# Mutating a minibinder against a gramicidin synthase carrier domain

The starting design is a 71-residue minibinder whose three helices sit against the carrier domain of linear gramicidin synthase subunit B from Brevibacillus parabrevis.

Starting design: LTPAQRALVRRVRRLARRLGDNPGDMAVFRRLQRIYNRSSPENRRIINRVIEIEFEEGDERWMRESGLGAQ

Target: APRNPVEELVVRIWEEVLNVSQVGVHDNFFELGGHSLLATQVLSRTAKLFHVRLPMREIFTHQTVAELARRIQALR

Predicted complex (target, then binder):
């Protein structure tokens, strides 16, 4: 379950982009069916919502909601 | 790479560069999605790699250009 507002919002982005429900904060983006093209949409929505720019490699380095949320918080 | 794969790489590269420059461009995204969905597993791996490269290059270009007017 999401533990903070950033994780909650990242879960929603992943659910929309991957067209899945009930994304867990420790679920792996690529195991849920993600791939580089879908990652472009995660990056775009994240940039708009959190006002940060995430390079593509951040998705490959931080492959869970929890990891990505921590990275987003560090960039803010 | 086969000649068909090289043609695929060129097409995907152009589209990925456009998407990196404007990530909200749904027309470009949908074109890439169609190409990806119709591709073999091998060609999907190629497409993914091309997208990764072009987005990394676009990210670096954005950082250089934004540094002149950033924050």
């Amino acid at each position: 379950a999401p533990r903070n507002p950033v994780e909650e919002l990242v879960v929603r982005i992943w659910e929309e982009v991957l067209n899945v429900s009930q994304v867990g904060v420790h679920d792996n983006f690529f195991e849920l069916g993600g791939h580089s093209l879908l990652a472009t949409q995660v990056l775009s929505r994240t940039a708009k919502l959190f006002h940060v720019r995430l390079p593509m490699r951040e998705i490959f380095t931080h492959q869970t909601v929890a990891e990505l949320a921590r990275r987003i918080q560090a960039l803010r | 790479l086969t000649p068909a794969q090289r043609a695929l790489v060129r097409r995907v590269r152009r589209l990925a560069r456009r998407l990196g420059d404007n990530p909200g461009d749904m027309a470009v995204f949908r074109r890439l999605q169609r190409i990806y969905n119709r591709s073999s597993p091998e060609n999907r791996r190629i497409i993914n790699r091309v997208i990764e490269i072009e987005f990394e290059e676009g990210d670096e270009r954005w950082m250089r250009e934004s540094g002149l007017g950033a924050q």

Target residues are always identified as such; all others belong to the binder. F29 and L32 in helix 2 and I51 in helix 3 gather around target L37, while L19 in helix 1 rests on target T40. Helix 3 runs from target S36 toward target R53.

All structures and binding changes here are computed, not measured. Each trial mutates the template, meaning the best design so far, which is replaced only when a variant improves on it.

1. If the template acquires E52W, which way does binding move? Downward, the prediction says. E52 in helix 3 hydrogen-bonds to target S36 and packs against target F60. Tryptophan reaches target M56 and F60 but gives up that bond. The N48 backbone picks up a bond to target S36, apparently without making up the loss.

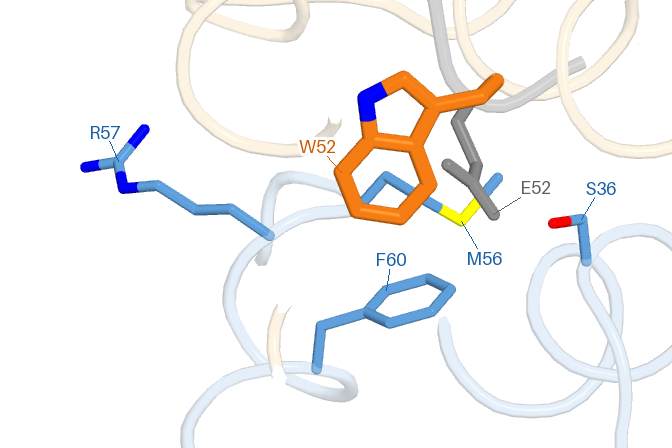
E52W near target S36, M56 and F60, with the old side chain gray, the new one orange and target residues blue. Dashes in these pictures mark polar contacts in a single prediction; some don't hold up in repeat predictions, and the text doesn't count them.

2. Could F29H boost affinity for the target? No, predicted binding falls sharply. F29 lies against target L37 and Q41, and with histidine the binder has no reliable placement. A smaller, more polar ring probably covers the target leucine poorly.

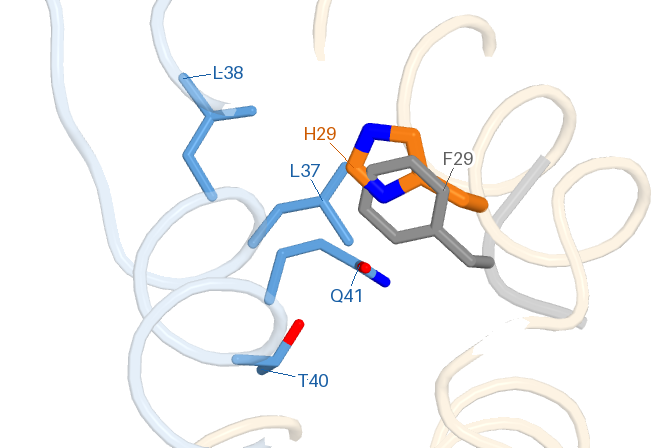
F29H beside target L37 and Q41.

3. Do F29L and L32V together damage binding? They do; modelled binding suffers badly. Both original helix 2 residues touch target L37, and the variant finds no convincing fit. The replacements are hydrophobic but smaller, which suggests that size matters here, though their effects cannot be separated.

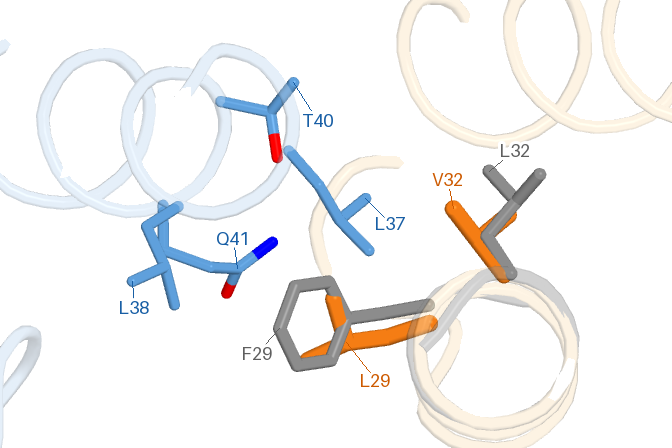
F29L and L32V near target L37 and Q41, with the variant laid onto the template's pose.

4. Does the variant with I51L and F55I outperform the template? No, it is predicted to do far worse. In helix 3, I51 meets target S36 and L37, and F55 covers target T40 and M56. The variant's position is uncertain. Altered branching, loss of the ring or both may spoil a close fit.

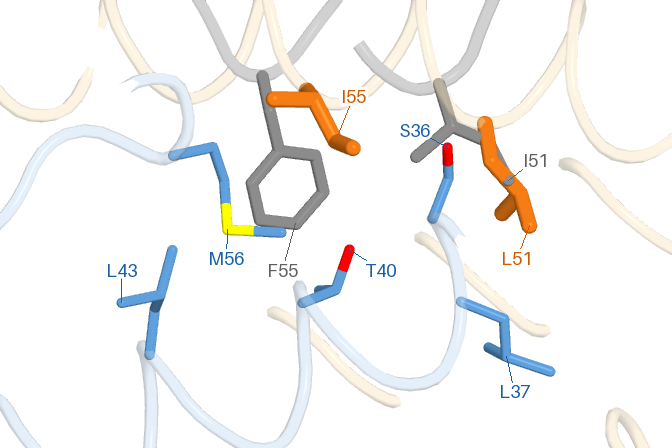
I51L and F55I facing target S36, L37, T40 and M56.

5. Is it true that the L19N variant binds more poorly than the template? Yes, much more poorly in the prediction. L19 is helix 1's contact with target T40, and no dependable complex emerges with asparagine. A polar amide is probably a poor substitute for leucine against the threonine's methyl group.

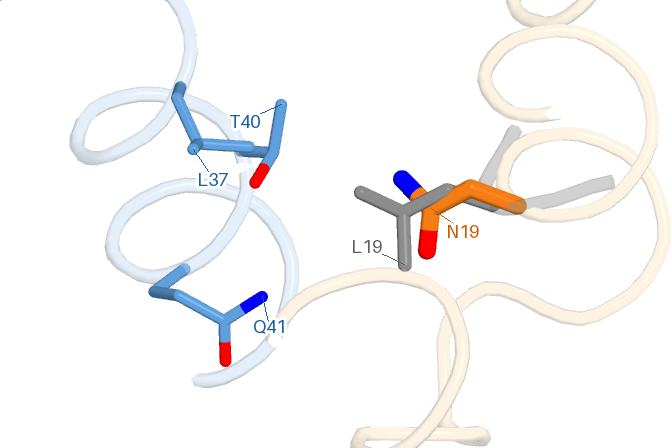
L19N near target T40, with the variant superimposed on the template's pose.

6. Do Q33N and F55K hurt binding? Yes, computed binding drops steeply. Q33 in helix 2 only grazes target L37, whereas F55 sits against target T40 and M56. The variant cannot be placed reliably. Putting a charge where the ring was is the likelier cause, but this pair does not isolate it.

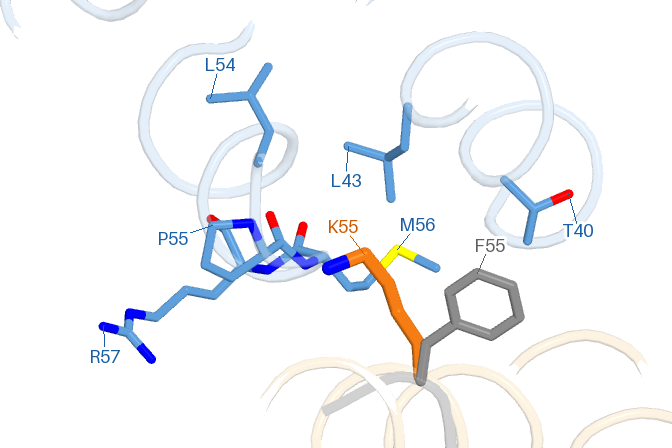
F55K near target T40 and M56, with the variant laid onto the template's pose.

7. Were the template to acquire D59R, where would binding go? It is expected to go down. D59 in helix 3 forms a salt bridge with target R53, touches target P55 and hydrogen-bonds to the backbone of target M56. Arginine instead bonds to the backbone of target L54, and W62 loses contact with target R53. A positive charge near that target arginine may add to the cost.

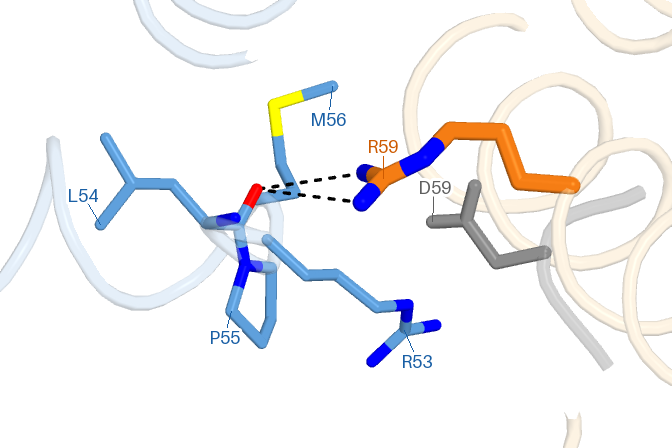
D59R near target R53, L54, P55 and M56, with the old binder laid onto the new pose.

8. Could L19H with F29R strengthen binding? No, it is predicted to weaken greatly. The original residues cover target L37, T40 and Q41, and the variant has no clear docking position. As in trials 2 and 5, polar side chains seem ill suited to this patch.

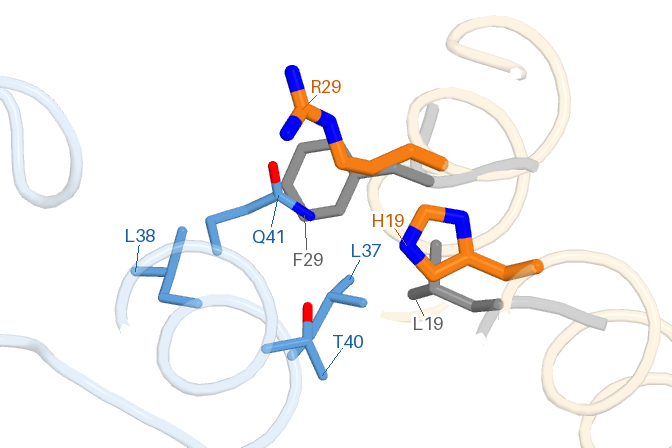
L19H and F29R near target L37, T40 and Q41, with the variant overlaid on the template's pose.

9. Is binding damaged by F29Y with F55W? It is; predicted binding declines. Y29 still meets target L37 and Q41, and W55 still meets target T40 and M56. Aromatic rings appear able to preserve the arrangement, and the contacts do not explain the decline.

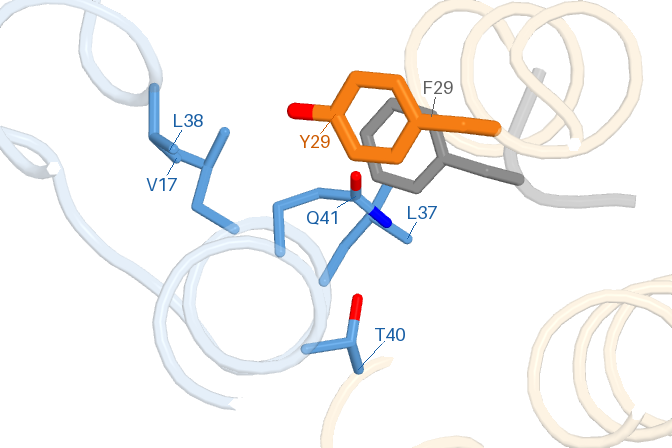
F29Y beside target L37 and Q41.

10. Does a variant carrying G24S and Y36I bind better than the template? No, the model puts it far behind. Loop residue G24 just brushes target S44, while Y36 in helix 2 leans on target H35. No trustworthy pose results. Losing the tyrosine ring against histidine could be responsible, as could losing glycine's flexibility.

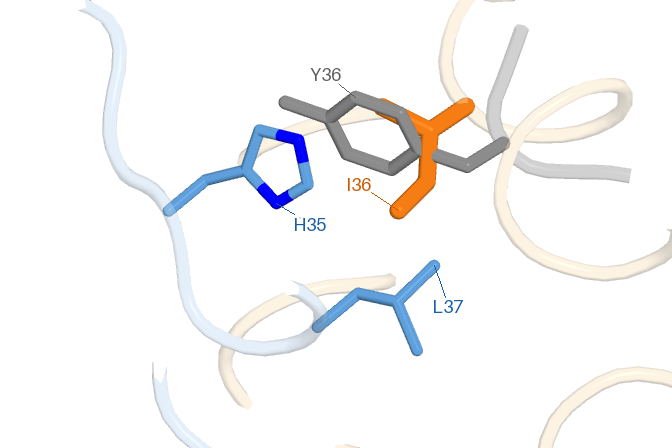
Y36I beside target H35 and L37.

11. Would a colleague be right that F55L with W62E weakens binding? Yes, severely, according to the prediction. F55 contacts target T40 and M56, and W62, farther along helix 3, contacts target R53. Glutamate could in principle pair with that arginine, but the variant has no settled placement, perhaps because two broad packing surfaces are gone.

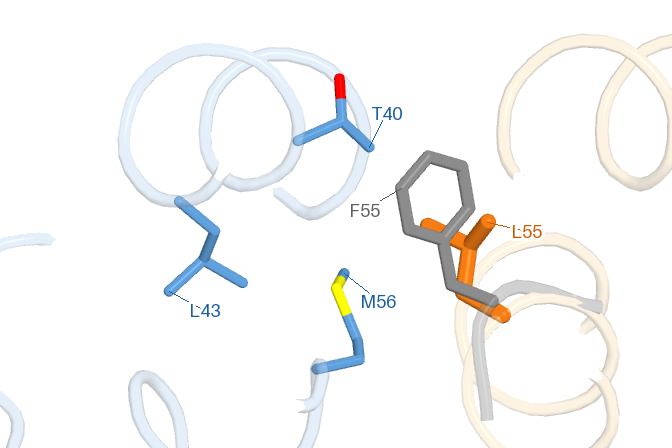
F55L facing target T40, L43 and M56.

12. Does N48L hurt binding? No, it helps predicted binding greatly. N48 in helix 3 touches only target S36, whereas leucine spans target H35, S36 and L37. Its shape and nonpolar surface probably extend the hydrophobic cluster around target L37. N48L is carried forward in the new template.

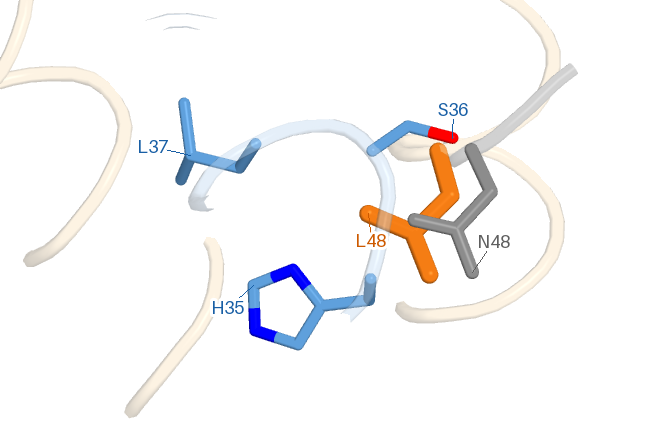
N48L against target H35, S36 and L37.

13. If this template takes on M26Q and W62Q, which way does binding move? Far downward, in the model. M26 in helix 2 makes only glancing contact with target Q41, and W62 rests against target R53. With two glutamines the binding mode is unresolved. Either loss of nonpolar surface could be responsible.

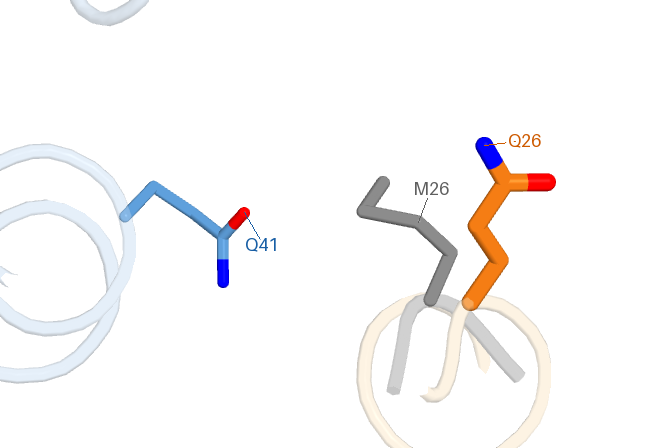
M26Q near target Q41, with the variant laid onto the template's pose.

14. Could Q33L with L48I boost affinity? No, a large loss is predicted. Q33 scarcely reaches target L37, while L48 fits against target H35, S36 and L37. The variant lacks a credible pose. Isoleucine branches closer to the backbone and may not reproduce leucine's fit, although Q33L may also contribute.

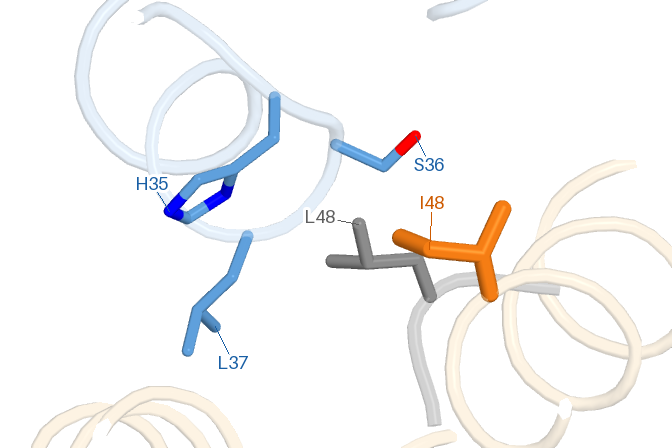
L48I near target H35, S36 and L37, with the variant superimposed on the template's pose.

15. Do M26V and I51L damage binding? They do; computed binding suffers heavily. M26 sits at the edge of target Q41, and I51 presses on target S36 and L37. The variant cannot be positioned with confidence. I51L also appears in trial 4, which casts suspicion on it, but neither trial tests it alone.

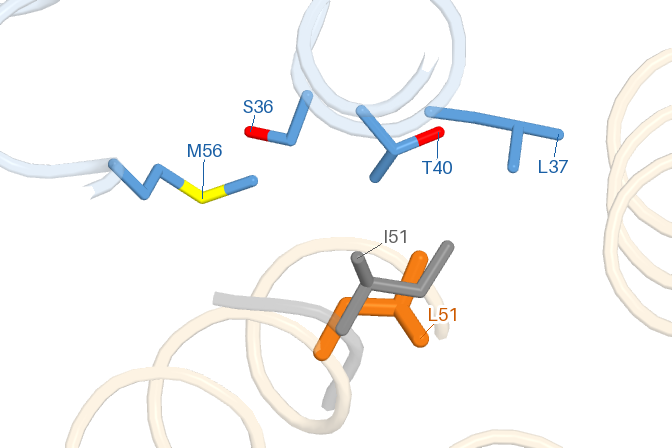
I51L near target S36 and L37, with the variant overlaid on the template's pose.

16. Does the I51V variant outperform the template? No, its predicted binding is far weaker. Valine, one carbon smaller, keeps the contact with target L37 but loses target S36. E52 also loses a contact it makes in the template with target M56, while the P23 backbone gains a hydrogen bond to target Q41. Isoleucine's extra reach seems important.

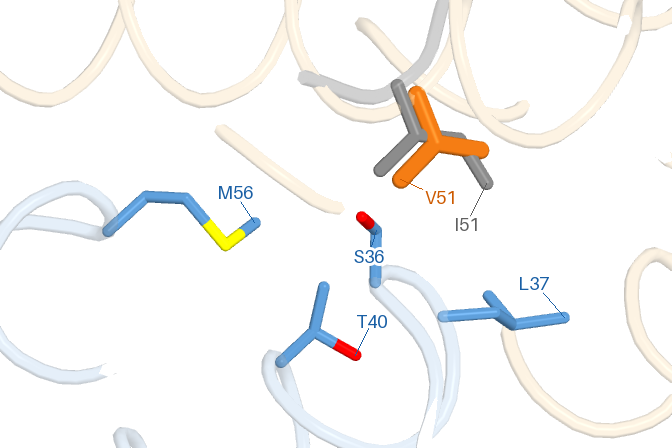
I51V beside target S36, L37 and M56.

17. Is it true that the variant with G24D and D59F binds more poorly? No, it is predicted to bind more strongly. G24 only skims target S44 and K48, whereas D24 forms a salt bridge with that lysine. F59 trades aspartate's salt bridge and hydrogen bond for packing against target L43 and S44, and the binder shifts. E56 takes over the contacts with target P55 and the target M56 backbone, and the P23 backbone bonds to target Q41. Meanwhile L48 leaves target L37, E52 leaves target M56 and W62 leaves target R53. The gains apparently outweigh the losses, though neither mutation can be credited alone. Both enter the template.

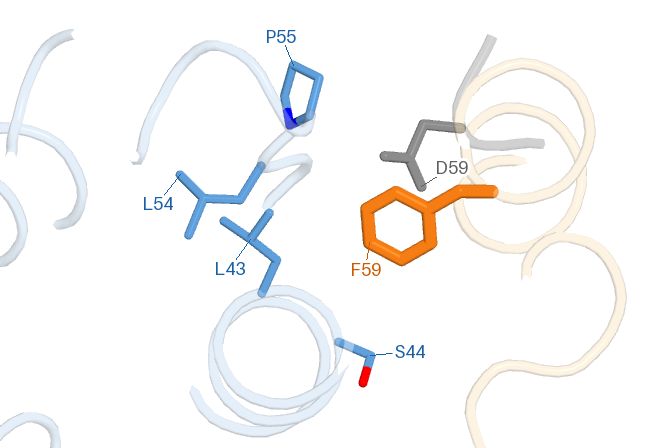
D59F near target L43 and S44, with the old binder laid onto the new pose.

18. Does L68Q hurt binding? Yes, modelled binding weakens. In the template, L68 in the tail after helix 3 lies against target A47 and H51, and its backbone bonds to target R53. Glutamine hardly reaches the first two, and G67 and G69 lose their backbone hydrogen bonds to target H51, although M63 gains contact with target A47. Leucine probably anchors the tail so that those bonds can form.

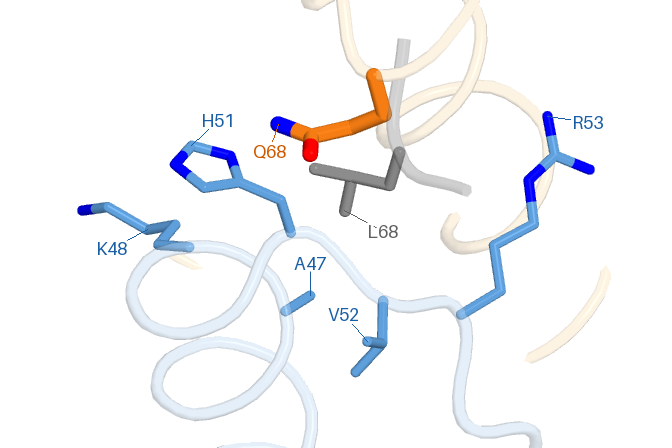
L68Q beside target A47, H51 and R53.

19. Suppose the template acquires I51M and E56W: where does binding go? Steeply downward, by prediction. M51 still touches target L37. W56 packs against target M56 but loses glutamate's hydrogen bond to that residue's backbone and its contact with target P55. E60 gains a salt bridge with target R53, while W62 parts from target S44 and G67 loses its bond to target H51. The lost hydrogen bonds may explain the drop, but methionine's different shape could matter too.

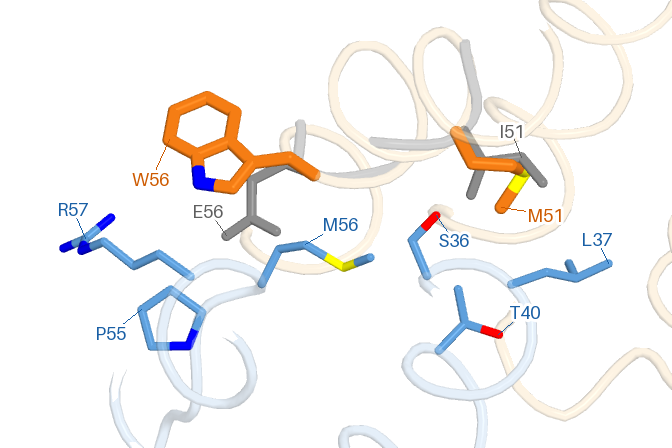
I51M and E56W near target L37, P55 and M56.

The best design overall comes from trial 17 and carries G24D, N48L and D59F. Its interface is modelled with confidence, and it is predicted to bind far better than the starting design.

Final design: LTPAQRALVRRVRRLARRLGDNPDDMAVFRRLQRIYNRSSPENRRIILRVIEIEFEEGFERWMRESGLGAQ

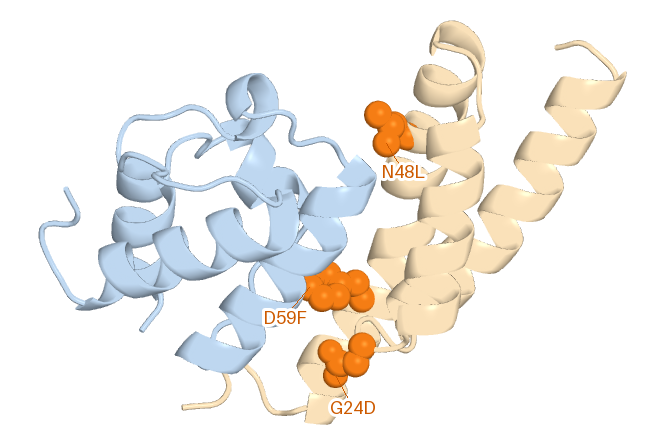
The final complex, with the target pale blue, the binder pale orange and side chains that differ from the start as orange spheres.

The predictions favor a closely fitted hydrophobic surface over the target stretch from H35 to Q41. That means leucines at binder positions 19, 32 and 48, isoleucine at 51, phenylalanines at 29 and 55, and tyrosine at 36. Single mutations support L19, F29, L48 and I51 directly; the evidence for the others comes from pairs.

Around this core, they favor acidic side chains with specific partners: E52 with target S36, E56 with the backbone of target M56, and D24 with target K48. In the final pose, F59 covers target L43 and S44, W62 meets target S44 and K48, and L68 holds the tail against target A47 and H51.

The predictions argue against polar or smaller residues in the core, arginine at 59, glutamine at 68, and tryptophan in place of the hydrogen-bonding glutamates. Even variants with larger rings or swaps between leucine and isoleucine fare worse, so side-chain shape appears to matter alongside hydrophobicity.